# Fitting a minibinder to a polymerase beta nucleotidyltransferase domain

The surface this binder covers runs from a helix bearing aromatic and acidic side chains, across a strand dotted with aspartates, to a short loop. It belongs to a polymerase beta nucleotidyltransferase domain-containing protein from Aquificae.

Target sequence: MAYTKEDYMRLVATAIEKILKDRCLIIFFGSILTERFSRTSDIDVAIFCKERLKFKDYLKLEEELENVPILRDIDLVDIRDVKNLNFLENILRGKIWRSSPELLEDLKRHIEGLKR

Starting minibinder, 75 residues: PLSPRERRRARRMKRRVLRRLYMNAGGNVSPAAIRAALQALAERHPEWADVLFSDEPFTPEEELDLERRAMRASA

Every verdict on binding comes from a prediction, so structures and outcomes alike are computed rather than measured. Each step mutates the baseline, meaning the best design so far. Residues are the binder's unless assigned to the target.

## The aromatic patch and its acidic neighbours

What do N24->R and A40->M mean for target engagement? Much stronger engagement is predicted, and both enter the baseline. On helix 1, R24 keeps the asparagine's contact with target D81, though it nears the like-charged target R52. On helix 2, A40 touches only target F55, whereas the longer M40 also reaches K56 beside it. R9 and M13 add contacts with target E66 and E63, respectively, and R16 gains a hydrogen bond to the backbone of target I74. Fuller packing may explain the gain, but neither mutation can take sole credit.

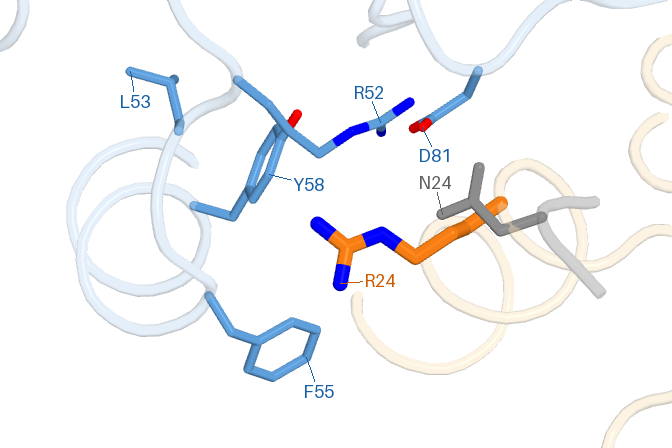
N24->R is shown with the old side chain gray, the new one orange, and target R52, L53, F55, Y58 and D81 blue. Dashes in these pictures mark polar contacts in a single prediction; some don't hold up in repeat predictions, and the text doesn't count them.

If the baseline acquires R15->Q and R69->M, which way does binding move? Sharply downward, the prediction says, and the pair is dropped. In the baseline, R15 forms a salt bridge with target D73, and R69 with target D75. Neutral replacements cannot pair these charges, a plausible cause, but the variant cannot be placed reliably enough to read its contacts.

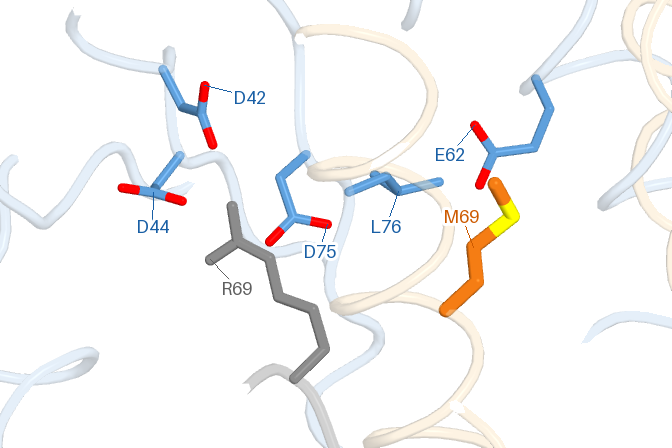
R69->M is overlaid on the earlier design's pose, near target D42, D44, E62, D75 and L76.

Do M13->K and R69->N loosen the binder's hold? Yes, the modelled hold is greatly reduced, so the baseline stands. M13 lies against target E62, E63 and E66, and R69 pairs with target D75; where their replacements sit is uncertain. This step and the previous one both remove R69, which suggests its charge matters, although neither isolates it.

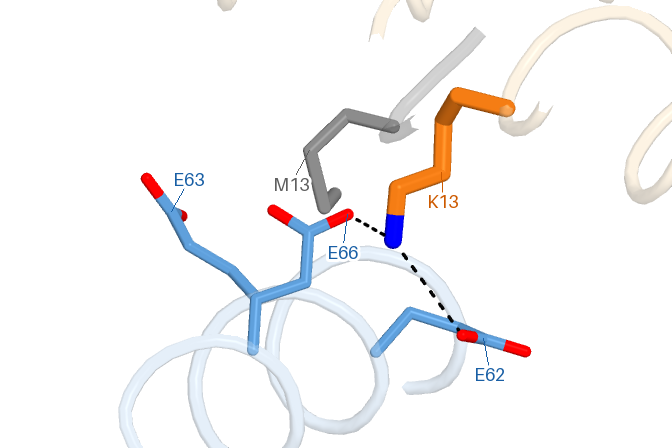
M13->K is shown with target E62, E63 and E66.

Do R16->E and A73->V give the target a stronger partner? No, a weaker one is predicted, and neither is kept. R16 bridges to target E62, E66 and D73 and bonds to the target's I74 backbone, while glutamate puts a negative charge beside target E62. On helix 4, V73 packs against target V82 and F87, where alanine only grazed nearby residues, but S74 loses its backbone bond to target N84. Charge repulsion probably contributes, and the valine may too.

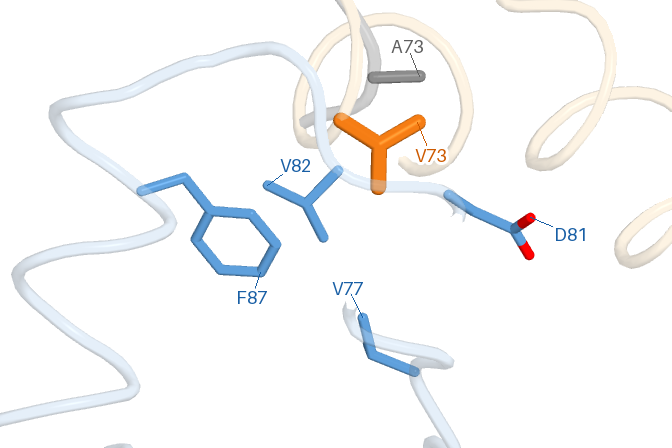
A73->V is shown with target V77, D81, V82 and F87.

Is the binder worse after R12->W and R24->N? Yes, it is expected to bind worse, leaving the baseline unchanged. On helix 1, tryptophan trades R12's salt bridge with target E66 for a hydrogen bond and also touches target D73. N24 rests on target Y58 instead of D81. Both mutations withdraw positive charge from an acidic surface, which may outweigh the new packing.

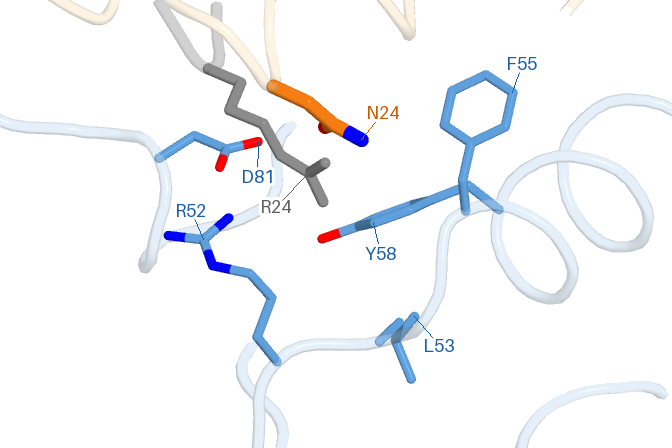
R24->N is shown with target R52, L53, F55, Y58 and D81.

What consequence does R20->F have for engagement? The prediction is stronger engagement, and F20 joins the baseline. This helix 1 position keeps its packing against target F55 and Y58 while giving up salt bridges to target E62 and D81 and a bond to the target's L76 backbone. Nearby, R24 gains contact with target R52 and a hydrogen bond to the backbone of target L53. The aromatic patch seems to prefer a nonpolar neighbour, even at the cost of charge pairs.

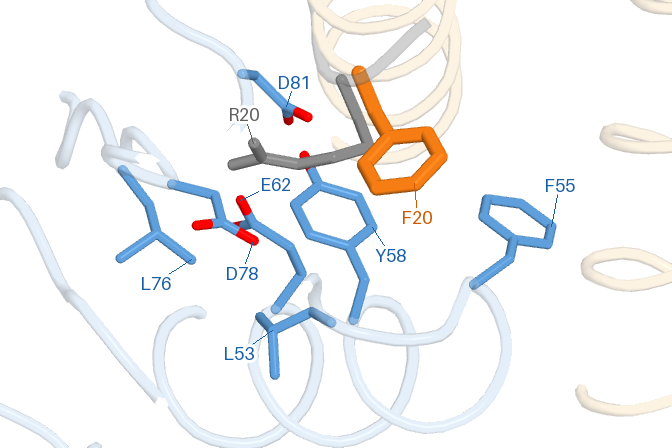
R20->F is shown among target residues including F55, Y58, E62 and D81.

## Along the target helix and out to the rim

Suppose the baseline takes on L41->Y: where does binding go? Steeply down in the prediction, so leucine stays. L41, on helix 2, only brushes target L59 and E63. Tyrosine settles against target L59, while R44 loses its contact there. The bulky ring may crowd its neighbour, but this small exchange does not explain so large a drop.

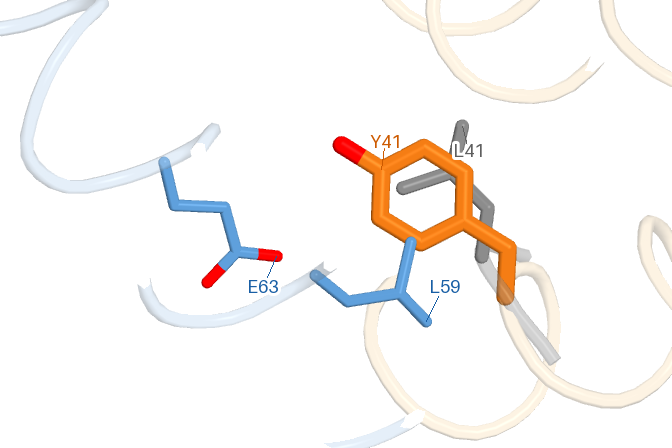
L41->Y is shown with target L59 and E63.

Do the binder mutations E63->Q and S74->Q reduce its hold? No, the computed hold is about the same, and they are not carried forward. Position 63, on helix 4, has no consistent target contact in either form. Loop position 74 bonds to target N84 through its backbone, which glutamine supplies just as serine does.

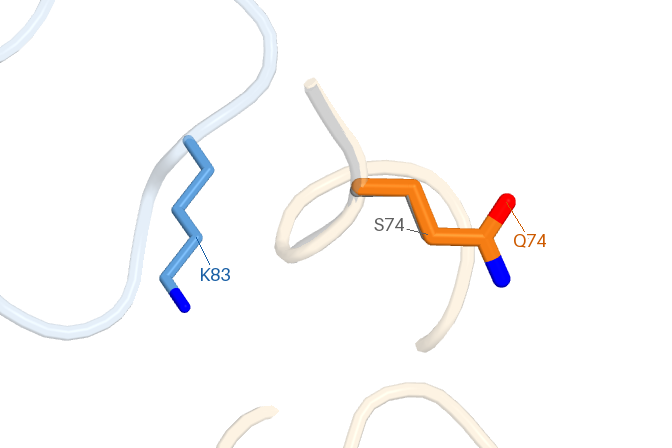
S74->Q is shown with target K83.

Does A37->G offer the target a stronger partner? No, a roughly equivalent one is predicted, and alanine remains. The methyl group of A37, on helix 2, rests on target F55, which glycine scarcely reaches. That small contact appears to contribute little.

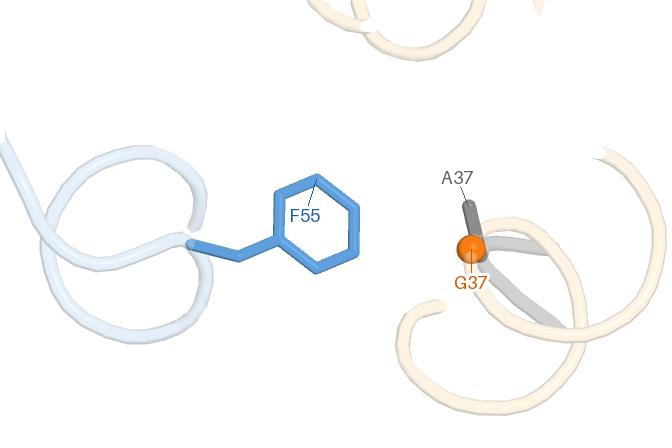
A37->G is shown with target F55.

Is this a poorer binder after F20->M and M23->S? No, it is predicted to bind better, and both pass into the baseline. M20 covers target F55 and Y58 as phenylalanine did. Further along helix 1, S23 gives up methionine's packing on target D81 and V82. R24 now reaches target Y58, and R12 and R16 lie against target E66, although V17 leaves target F55. A flexible chain at 20 and less bulk at 23 may let the helix settle, but their effects cannot be separated.

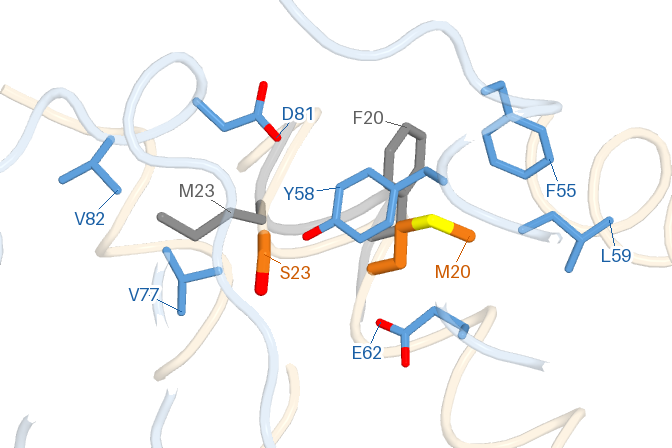
F20->M and M23->S are shown among target residues including F55, Y58, D81 and V82.

## The target loop and the charged contacts

How do L41->Y and A73->I affect engagement? Weaker engagement is expected, and both are set aside. Replacing residues that hardly meet the target, Y41 contacts target L59, and I73 contacts target V82 and F87. However, R72 loses its salt bridge to target D75 and its backbone bonds to target K83 and N84, which now bond to I73. The added packing may displace more useful interactions.

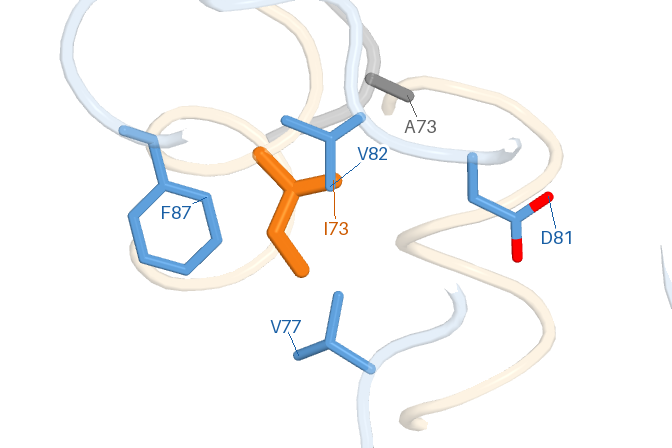
A73->I is shown near target V77, D81, V82 and F87, with the old binder overlaid on the new pose.

With R16->K and A73->I, in which direction would binding move? Far downward, by prediction, so the baseline is retained. Lysine preserves the salt bridges to target E62 and E66 but lacks arginine's contact with target L65 and bond to the target's I74 backbone. I73 again meets target V82 and F87 as R72 loses its backbone bonds. Charge alone may be insufficient at 16, though this step changes two sites.

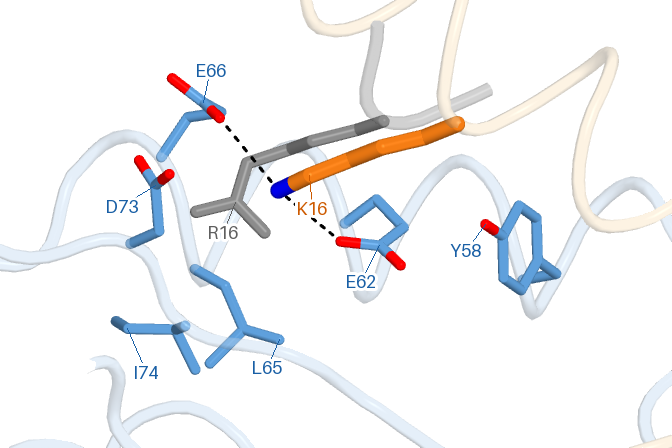
R16->K is shown with target Y58, E62, L65, E66, D73 and I74.

Do R44->L and A73->D weaken the hold on the target? Yes, the predicted hold is much weaker, and neither is adopted. On helix 2, leucine exchanges R44's salt bridge with target E63 for contact with target L59. D73 makes backbone bonds to target K83 and N84, while R19 loses its salt bridge to the target's own D73. Both mutations make the binder less positive, which probably suits this acidic site poorly.

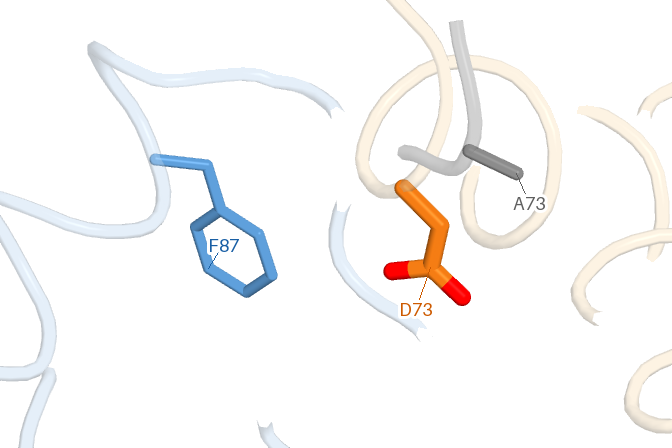
A73->D is shown near target F87, with the old binder overlaid on the new pose.

Would R24->I make a stronger partner for the target? No, the modelled partner is weaker, so arginine stays. R24 pairs with target D78 and D81, lies against target R52 and Y58, and bonds to the target's L53 backbone. Isoleucine merely grazes target D81. Arginine's reach and polar tip apparently outweigh any repulsion from target R52.

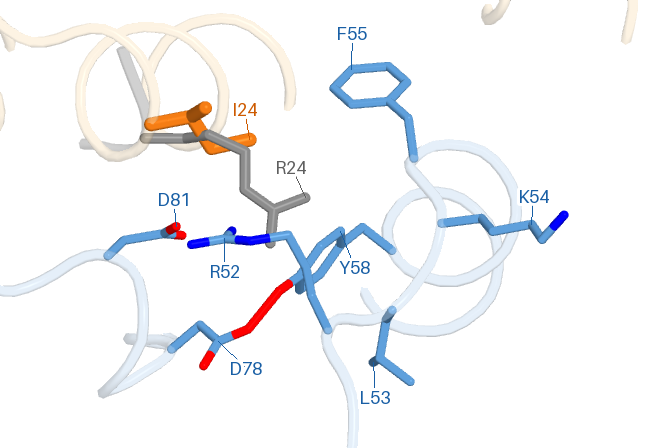
R24->I is shown among target residues including R52, L53, Y58, D78 and D81.

Is the binder worse off with R19->K? Yes, it is computed to bind worse, and the mutation is discarded. R19, on helix 1, forms a salt bridge with target D73, which lysine hardly touches. Since the charge is unchanged, the shorter reach is a likely cause.

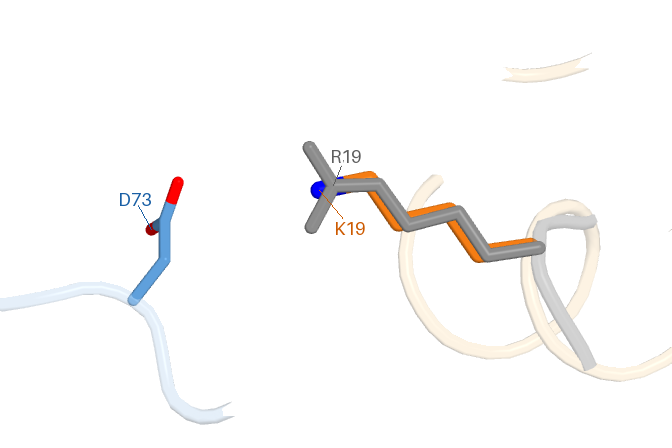
R19->K is shown with target D73.

What does A73->I alone do to engagement? Predicted engagement weakens, so alanine is kept. Where alanine makes only glancing contact, isoleucine presses on target V82 and bonds through its backbone to target K83 and N84. Yet R24 loses its salt bridges to target D78 and D81, and R72 its bridge to target D75, suggesting that bulk here shifts the binder. The larger drop when R16->K accompanies this mutation implies that the lysine carries its own cost.

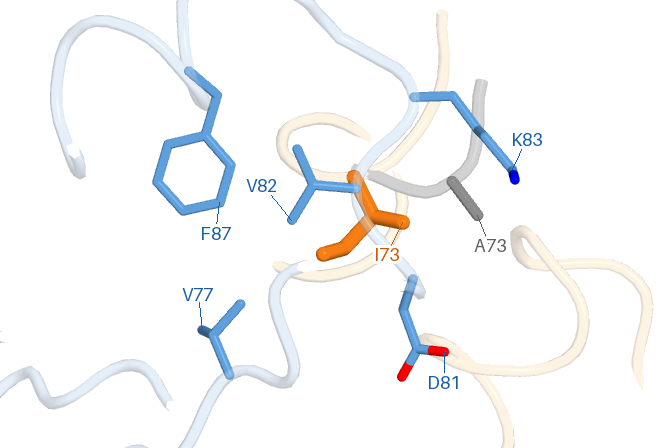
A73->I is shown with target V77, D81, V82, K83 and F87.

If the baseline acquires R72->N, which way does binding go? Downward, according to the prediction, and R72 remains. At this helix 4 position, asparagine keeps the backbone bonds to target K83 and N84 and the contact with target F87. It loses the salt bridge to target D75, the most likely reason for the decline.

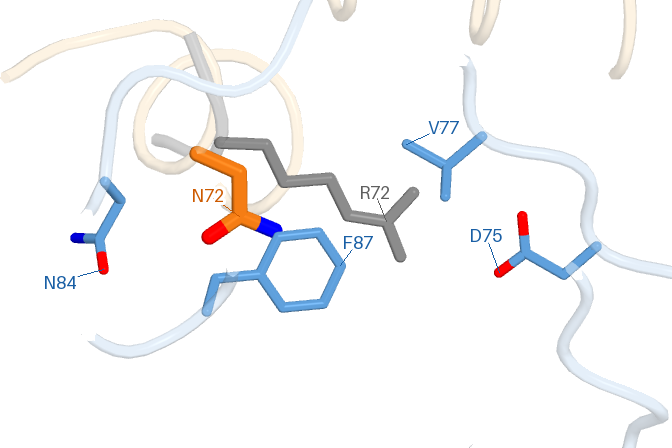
R72->N is shown with target D75, V77, N84 and F87.

## The whole interface

The best design comes from the tenth step and differs from the start by R20->M, M23->S, N24->R and A40->M. It is predicted to bind far better than the starting design, with a confidently modelled interface.

Final sequence: PLSPRERRRARRMKRRVLRMLYSRAGGNVSPAAIRAALQMLAERHPEWADVLFSDEPFTPEEELDLERRAMRASA

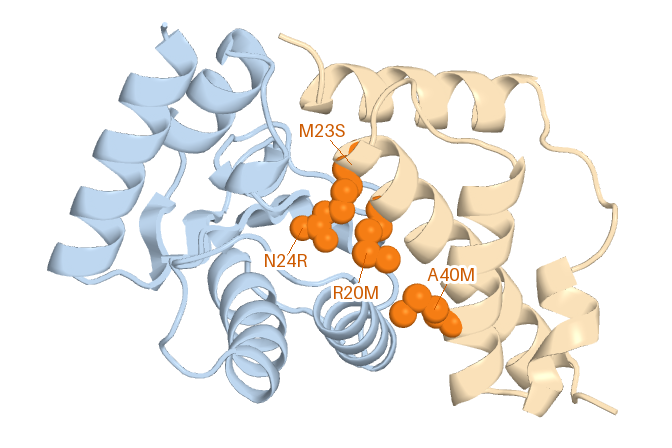
The final complex shows the target in pale blue and the binder in pale orange, with side chains changed from the start as orange spheres.

The predictions favor nonpolar cover for the target's aromatic patch, with M20 against target F55 and Y58 and M40 against target F55 and K56. The gains involving M40 and the small S23 each come with a second mutation, so their individual worth is uncertain.

Around that patch, they favor arginines that reach the target's acids: R16 to E62 and E66, R19 to D73, R24 to D78 and D81, and R72 to D75. Paired mutations also suggest keeping R12, M13, R44 and R69. Positions 37, 63 and 74 tolerate the substitutions tried.

The changes to avoid, on these predictions, are shortening, neutralizing or reversing the charge of those arginines, placing tyrosine at 41, and enlarging A73, where added contact repeatedly comes with the loss of polar bonds elsewhere.